Interviewer: The target is the bacterial ribosomal silencing factor RsfS: MNSSKLSKFIAKSMDGKKAENIIIINLKKIKNSVTDYFVLATGNSNIHIESIANGIEYDVFKKFNEKPWNKEGVNNSEWVLIDFINVVAHIFNPDTRETYNLEKLWGDGDLINNNNEKK

The starting antibody Fv, numbered sequentially along each chain, is: VH: EVQLVESGGGLVQPGGSLKLSCAASGFTFSSSSMNWVRQAPGKGLEWVARIWSKKWNYDTYYADSVKDRFTISRDDSKNTAYLQMNNLKTEDTAVYYCARFRYSSEEYDFYWGQGTLVTVSS VL: QTVVTQEPSLTVSPGGTVTLTCGSSTGPGPFAGIENWVQQKPGQAPRGLIGSTSNRLSGTPARFSGSLLGGKAALTLSGVQPEDEAEYYCLLLLAKSSVFGGGTKLTVL

Co-folded model of the target and the binder:
Amino acid sequence: MNSSKLSKFIAKSMDGKKAENIIIINLKKIKNSVTDYFVLATGNSNIHIESIANGIEYDVFKKFNEKPWNKEGVNNSEWVLIDFINVVAHIFNPDTRETYNLEKLWGDGDLINNNNEKK
Amino acid sequence: EVQLVESGGGLVQPGGSLKLSCAASGFTFSSSSMNWVRQAPGKGLEWVARIWSKKWNYDTYYADSVKDRFTISRDDSKNTAYLQMNNLKTEDTAVYYCARFRYSSEEYDFYWGQGTLVTVSS
Amino acid sequence: QTVVTQEPSLTVSPGGTVTLTCGSSTGPGPFAGIENWVQQKPGQAPRGLIGSTSNRLSGTPARFSGSLLGGKAALTLSGVQPEDEAEYYCLLLLAKSSVFGGGTKLTVL
């Protein structure tokens, strides 16, 4: 599977579920990085976050016949992580998005985003 | 070669003030976040403060134990970070390290100074 | 309020294998690569060992490896040397703070 293609597809799935602040972080330039891409999004409630996460799983399976390797955080829905090995989706509530701010941690100076689209 | 050199530590009475400096060389200081980390005698490491780079509007953050008493700052033209410590307490006694933590494909390393001792005692 | 939990002490024989763990209260944190490892030998400044869960930092010997184990960040030393006797801190890097664990004192006997 092309990880760039998967990352863009996941971002589109998130947008279809009305997720906010969708960002793709390209990690391929980082040696020994845990994955190729992070795809970040914000949901405005526990139910919304769960809907985004379930939508990603459904859409990726429907399109690519792929299931996640791992999922974390589903029970409390403050930060849900879906691991597709080469792409990791992160869905945060607004407070948790601000606290961890992965785009800031991974964007301090030297990361190159391949697909930093905004509306 | 990266170097971080702390200075300004010393003996101070409770309620007093002290300003620490961290002189940096060997990396692009202006694009790096800078941190202060302290270690009380016989204790573990405690993060104290961070200042982000100009890209992140020089945002500053503090541990709850020092909030409103300590101020982190930087001067990119001098490659120097600072920690202004006011209203010092005996529990502030520690070795203070400046440190650079970085998530970067070009400089993915942690750098530490040798530390400067601050003793708060009557 | 974020808490980082580490074993207080571990003992290993020279040439042995030992694994240190780092648990946090954040849930998905270990899978986001925000856990890091710092080594401090007695009387010395700390030094970075592992960044972003698994990335060996400059000067870190190959016998050190970072990974995930049972949902926790893990530091494994294979073929431990006497000079590895040190305190090892897990460091959680966040945008608005950082949190050190209490440290694991590794004794090499």

Designer: All structures and binding changes here are computed predictions, not experimental observations.

Interviewer: What does light-chain Gly29 to Thr do in CDR-L1?

Designer: It is predicted to be neutral, so the baseline stays. Glycine grazes target Trp79, and threonine only adds a brush with target Tyr100, while light-chain Thr26 loses its packing against that tyrosine.

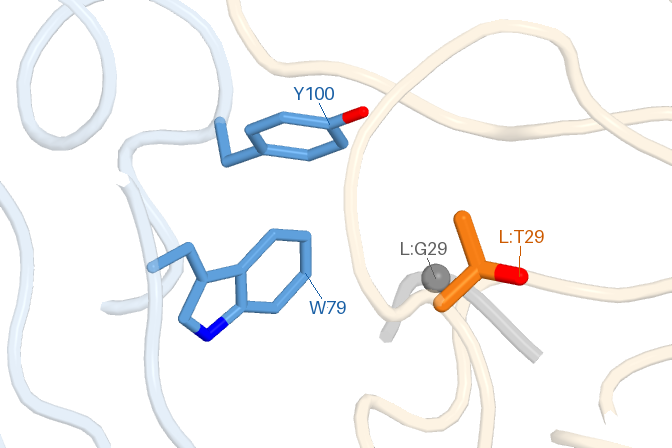
Light-chain Gly29 to Thr, with the old residue gray, the new one orange, and target Trp79 and Tyr100 blue. The close-ups each come from a single predicted structure, whose polar contacts are dashed; some don't hold up in repeat predictions, and the text doesn't count them.

Interviewer: And its neighbour, light-chain Pro28 to Ile?

Designer: The prediction is essentially unchanged, and proline stays. It rests against target Glu72, Trp79 and Leu81, whereas isoleucine meets Val74 and Trp79, apparently an even trade.

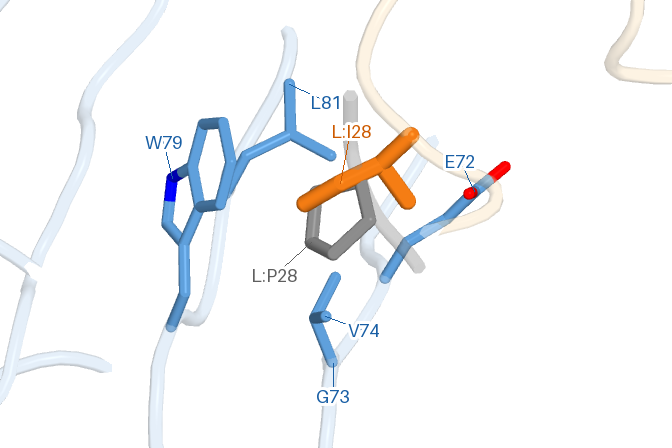
Light-chain Pro28 to Ile, with target Glu72, Val74, Trp79 and Leu81.

Interviewer: What about light-chain Gly33 to Phe, in the same loop?

Designer: There is no predicted gain or loss, so it is not kept. Glycine skims target Trp106, while the ring reaches target Val34, Phe38, Leu81, Val88 and His90. The pose shifts, however: light-chain Pro30 takes over packing from Pro28, and Thr26 leaves target Tyr100. That rearrangement may offset the new contacts.

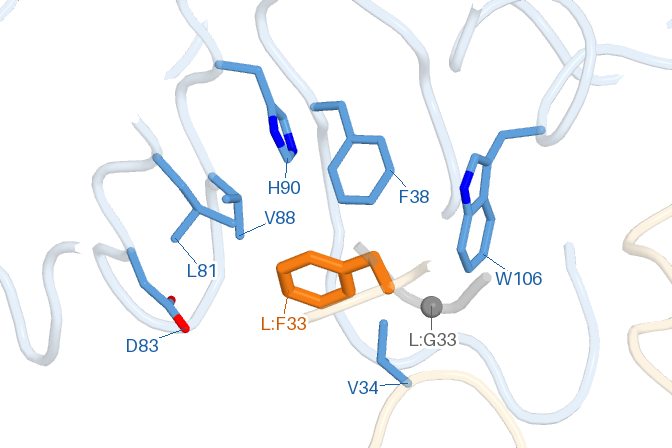
Light-chain Gly33 to Phe, with target Val34, Phe38, Leu81, Val88, His90 and Trp106.

Interviewer: How does heavy-chain Tyr108 to Phe fare in CDR-H3?

Designer: The predicted effect is positive, and this design becomes the baseline. Tyrosine has no stable target contact, but phenylalanine settles against target Ile30 and Trp106. Removing the hydroxyl probably suits the ring to those nonpolar neighbours. Heavy-chain Arg102 also gains a hydrogen bond to the backbone of target Asp108, although some light-chain packing is lost.

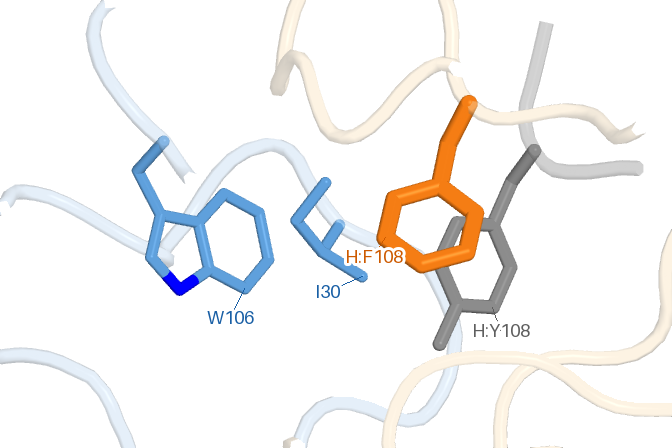
Heavy-chain Tyr108 to Phe, with target Ile30 and Trp106.

Interviewer: And heavy-chain Ser32 to Leu, in CDR-H1?

Designer: It is predicted to be deleterious and is dropped. Serine lightly touches target Asp108, and leucine finds no lasting partner. The pose moves, costing the Arg102 hydrogen bond and light-chain contacts with target Leu81 and Asn32, so the harm may be indirect.

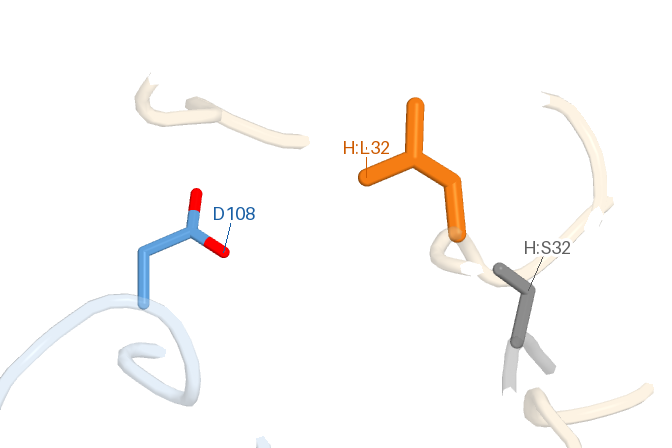
Heavy-chain Ser32 to Leu, with target Asp108.

Interviewer: What happens with light-chain Ile34 to Gly, in CDR-L1?

Designer: That gives a predicted loss, so isoleucine stays. It lies against target Tyr100, and glycine has no side chain to do the same. The mutant cannot be placed reliably on the target, so lost packing is only a plausible explanation.

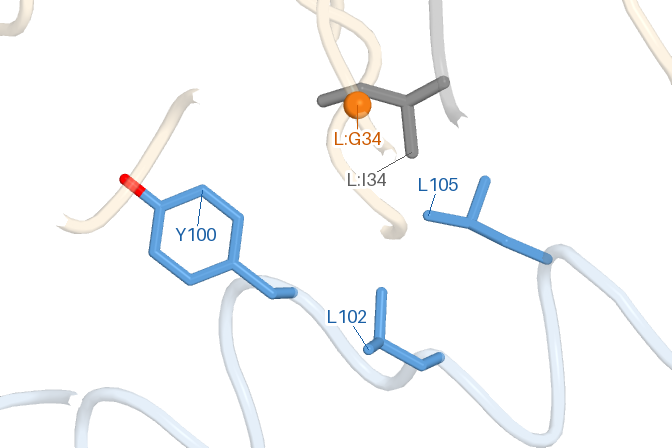
Light-chain Ile34 to Gly, with target Tyr100, Leu102 and Leu105.

Interviewer: In CDR-L2, what does light-chain Ser54 to Asp do?

Designer: The predicted effect is negative, and serine stays. Its hydrogen bond to the backbone of target Asn32 gives way to contact with target Val34. A carboxylate beside a nonpolar side chain is probably poor compensation for that bond.

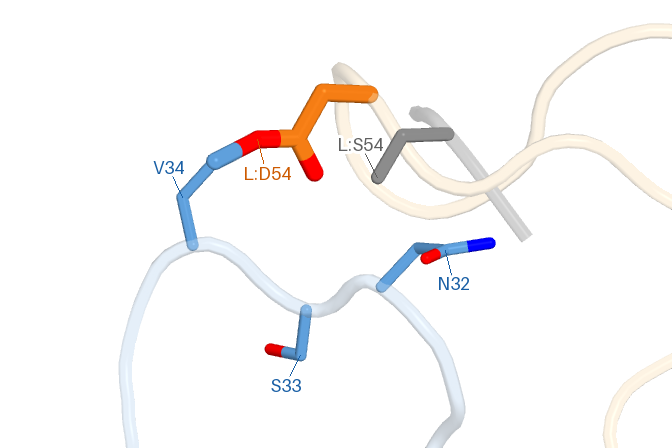
Light-chain Ser54 to Asp, with target Asn32, Ser33 and Val34.

Interviewer: And light-chain Ala95 to Glu, in CDR-L3?

Designer: The mutation is predicted to be deleterious and is set aside. Alanine fits against target Asn101 and Lys104. Glutamate might seem a natural partner for the lysine, but there may be too little room. Its pose is too uncertain to tell.

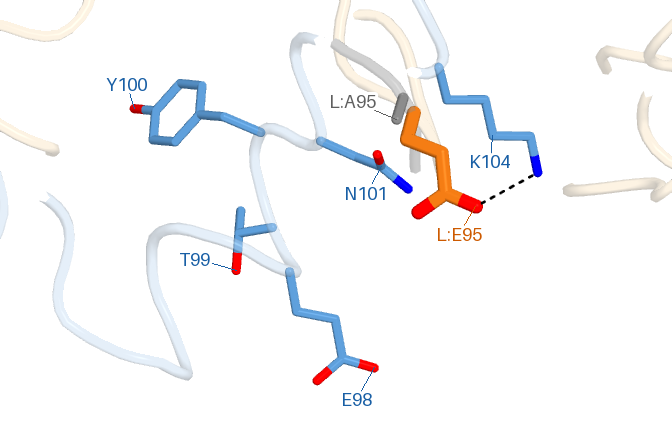
Light-chain Ala95 to Glu, with target Glu98, Asn101 and Lys104.

Interviewer: What about light-chain Pro28 to Ala?

Designer: It comes out neutral in the prediction, leaving the baseline alone. Here proline only grazes target Glu72, and alanine only grazes target Val74. Together with the isoleucine result, this suggests a tolerant position.

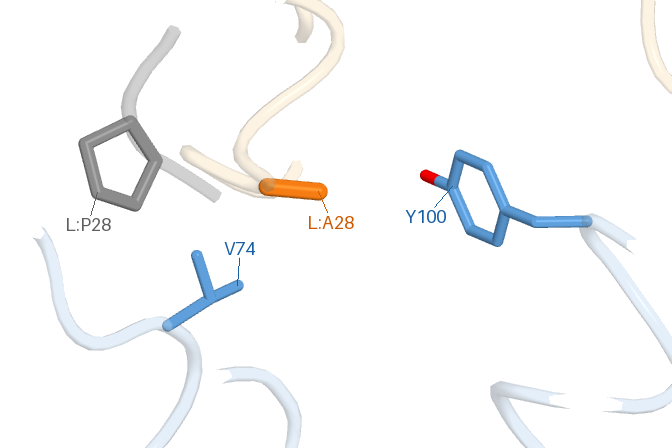
Light-chain Pro28 to Ala, with the old binder laid onto the new pose beside target Val74 and Tyr100.

Interviewer: How does heavy-chain Arg102 to Asn fare in CDR-H3?

Designer: Predicted binding hardly changes, and arginine stays. Asparagine gives up the hydrogen bond to the backbone of target Asp108 and makes no steady replacement, so that bond seems to contribute little.

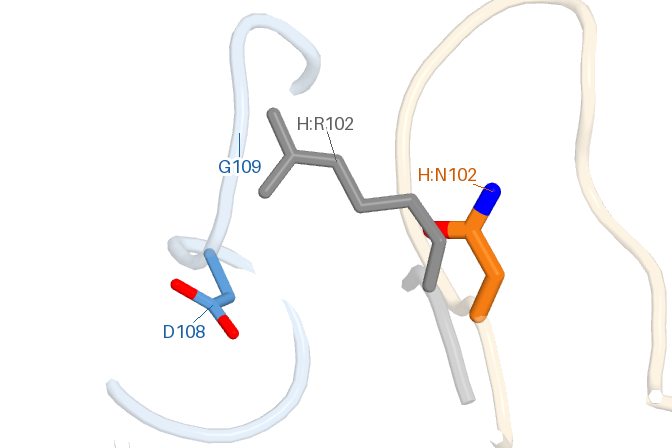
Heavy-chain Arg102 to Asn, with target Asp108 and Gly109.

Interviewer: And light-chain Phe31 to Tyr, in CDR-L1?

Designer: It brings a predicted gain and joins the baseline. The ring keeps its contact with target Leu81, now also lies against Glu72, and the residue hydrogen-bonds to target Asn70 and Glu72. Tyrosine probably suits this boundary between nonpolar and polar surface. Light-chain Thr26 also regains contact with target Tyr100.

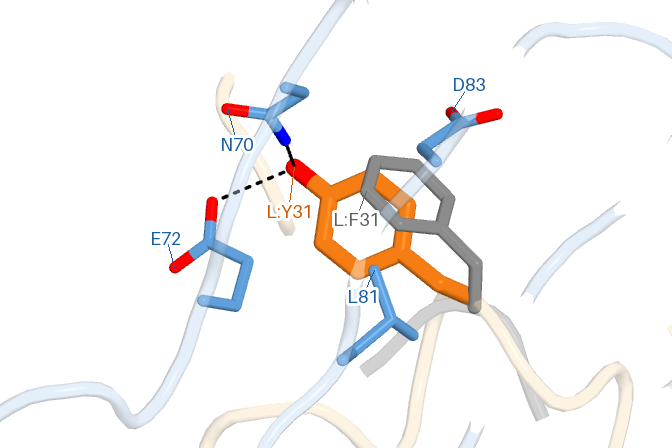
Light-chain Phe31 to Tyr, with target Asn70, Glu72 and Leu81.

Interviewer: What does heavy-chain Tyr103 to Thr do in CDR-H3?

Designer: Its predicted effect is negative, so tyrosine stays. The ring covers Leu105 and Trp106 on a target helix, whereas threonine merely brushes target Asp108 and Gly109. Heavy-chain Trp52 and Arg102 pick up contacts with that helix, but apparently cannot replace the ring.

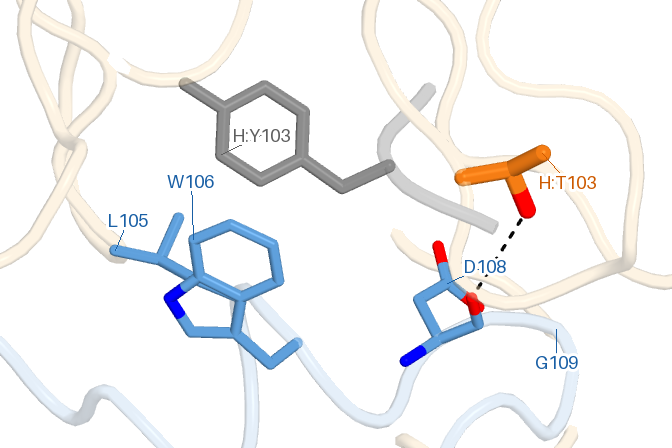
Heavy-chain Tyr103 to Thr, with target Leu105, Trp106, Asp108 and Gly109.

Interviewer: What about light-chain Ile34 to Ala?

Designer: The result is a predicted loss, and it is not kept. Alanine loses the packing against target Tyr100, though light-chain Thr26 gains a hydrogen bond to it. Both glycine and alanine fall short, suggesting that this position needs nonpolar bulk.

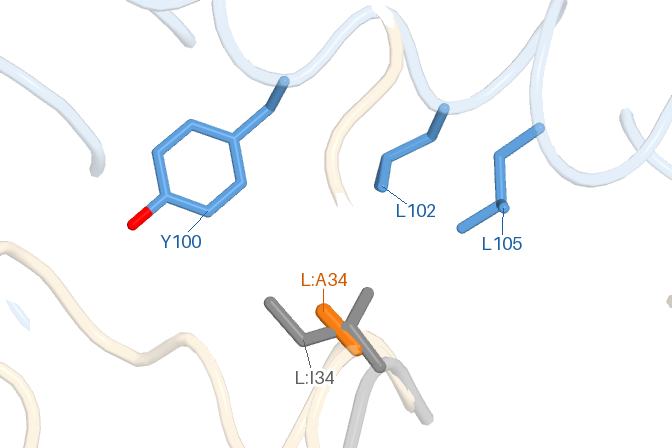
Light-chain Ile34 to Ala, with target Tyr100, Leu102 and Leu105.

Interviewer: And light-chain Ser98 to Gly, in CDR-L3?

Designer: The predicted gain is large, making this the new baseline. Neither residue holds a target contact, so local contacts do not explain it. Elsewhere, heavy-chain Arg50 gains a salt bridge with target Asp108, Trp52 meets target Leu105, and Trp56 hydrogen-bonds to the backbone of target Gly107. Contacts with target Lys29, Lys31 and Asn101 are lost. Glycine may let the loops settle differently, but that is an inference.

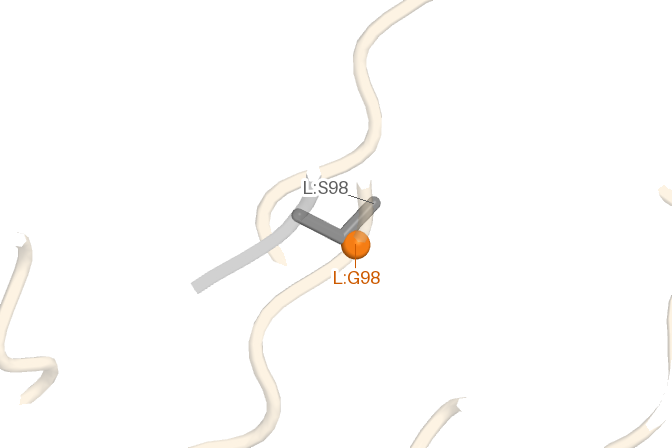
Light-chain Ser98 to Gly, with no target residue near enough to be drawn.

Interviewer: In CDR-H2, how does heavy-chain Asp59 to Tyr fare?

Designer: It is predicted to be strongly deleterious, so aspartate stays. Its salt bridge with target Lys104 becomes a glancing touch, and the bridge between heavy-chain Arg50 and target Asp108 disappears too. A neutral ring seems unable to replace the charge pairing.

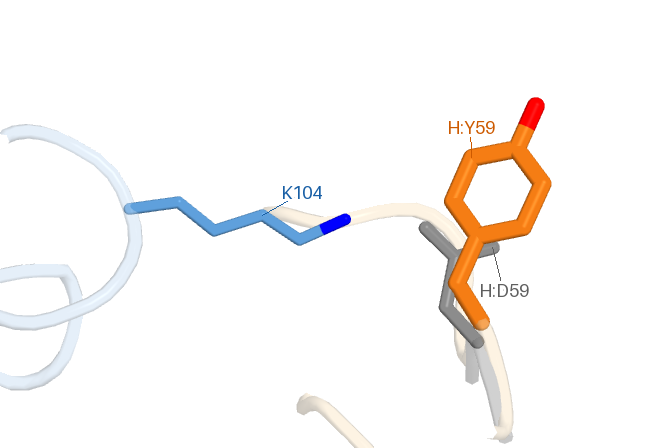
Heavy-chain Asp59 to Tyr, with target Lys104.

Interviewer: What happens with heavy-chain Ser33 to Thr, in CDR-H1?

Designer: The predicted effect is negative, and serine stays. Both hydrogen-bond to target Asp108 through backbone and side chain. However, heavy-chain Arg50 and Trp52 lose their contacts with that aspartate, and light-chain Tyr31 loses its hydrogen bond to target Glu72. The extra methyl may disturb a closely fitted site.

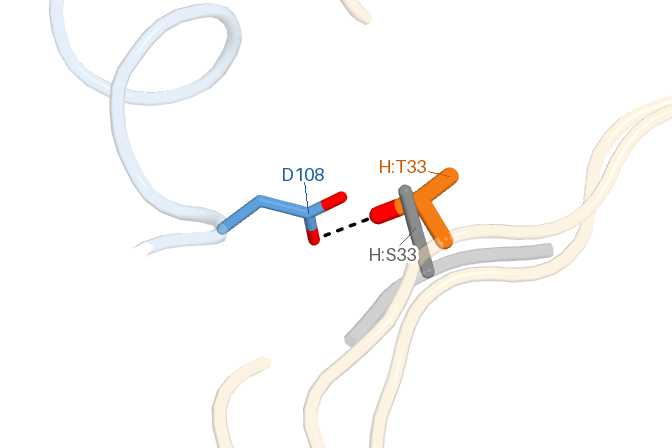
Heavy-chain Ser33 to Thr, with target Asp108.

Interviewer: And light-chain Ala95 to Gly?

Designer: It is predicted to be neutral, so alanine stays. Packing against target Lys104 and Leu105 is exchanged for a backbone-to-backbone hydrogen bond with target Tyr100. The heavy-chain contacts that arrived with light-chain Gly98 vanish while others form, which cautions against crediting the Arg50 salt bridge alone for that earlier gain.

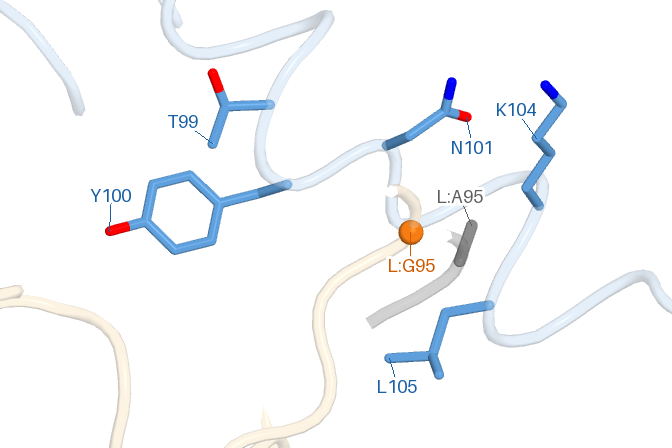
Light-chain Ala95 to Gly, with target Tyr100, Lys104 and Leu105.

Interviewer: Which design is best overall?

Designer: The one combining heavy-chain Tyr108 to Phe with light-chain Phe31 to Tyr and Ser98 to Gly. It shows a large predicted gain over the start, with a confidently modelled interface: VH: EVQLVESGGGLVQPGGSLKLSCAASGFTFSSSSMNWVRQAPGKGLEWVARIWSKKWNYDTYYADSVKDRFTISRDDSKNTAYLQMNNLKTEDTAVYYCARFRYSSEEFDFYWGQGTLVTVSS VL: QTVVTQEPSLTVSPGGTVTLTCGSSTGPGPYAGIENWVQQKPGQAPRGLIGSTSNRLSGTPARFSGSLLGGKAALTLSGVQPEDEAEYYCLLLLAKSGVFGGGTKLTVL

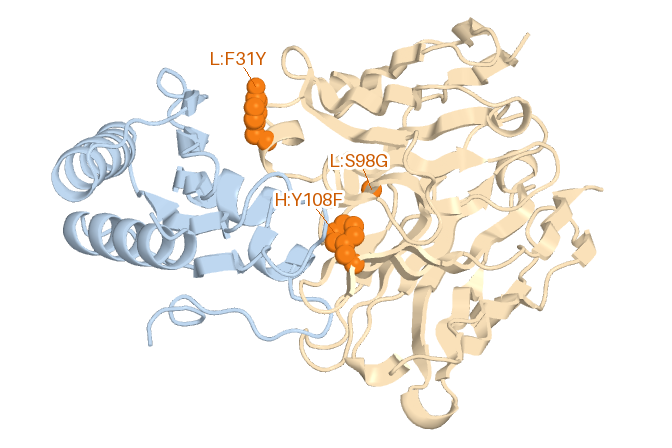
The whole final complex, with the target pale blue, the binder pale orange and the side chains that differ from the start as orange spheres.

Interviewer: What does this target want from a binder?

Designer: The predictions favor aromatic rings at heavy-chain 103 and 108, covering target Leu105, Trp106 and Ile30, with phenylalanine preferred to tyrosine at 108. On the light chain, they favor nonpolar bulk at 34 against target Tyr100, and tyrosine at 31, where its hydroxyl can reach target Glu72.

For polar contacts, they favor an acid at heavy-chain 59 facing target Lys104, serine at heavy-chain 33 for target Asp108, and serine at light-chain 54 for the backbone of target Asn32. Light-chain 95 does best small, and light-chain 98 as glycine, despite having no steady target contact.

They argue against shrinking heavy-chain Tyr103 or light-chain Ile34, enlarging heavy-chain Ser32 or Ser33, giving up the charge at heavy-chain 59, or placing acids at light-chain 54 or 95.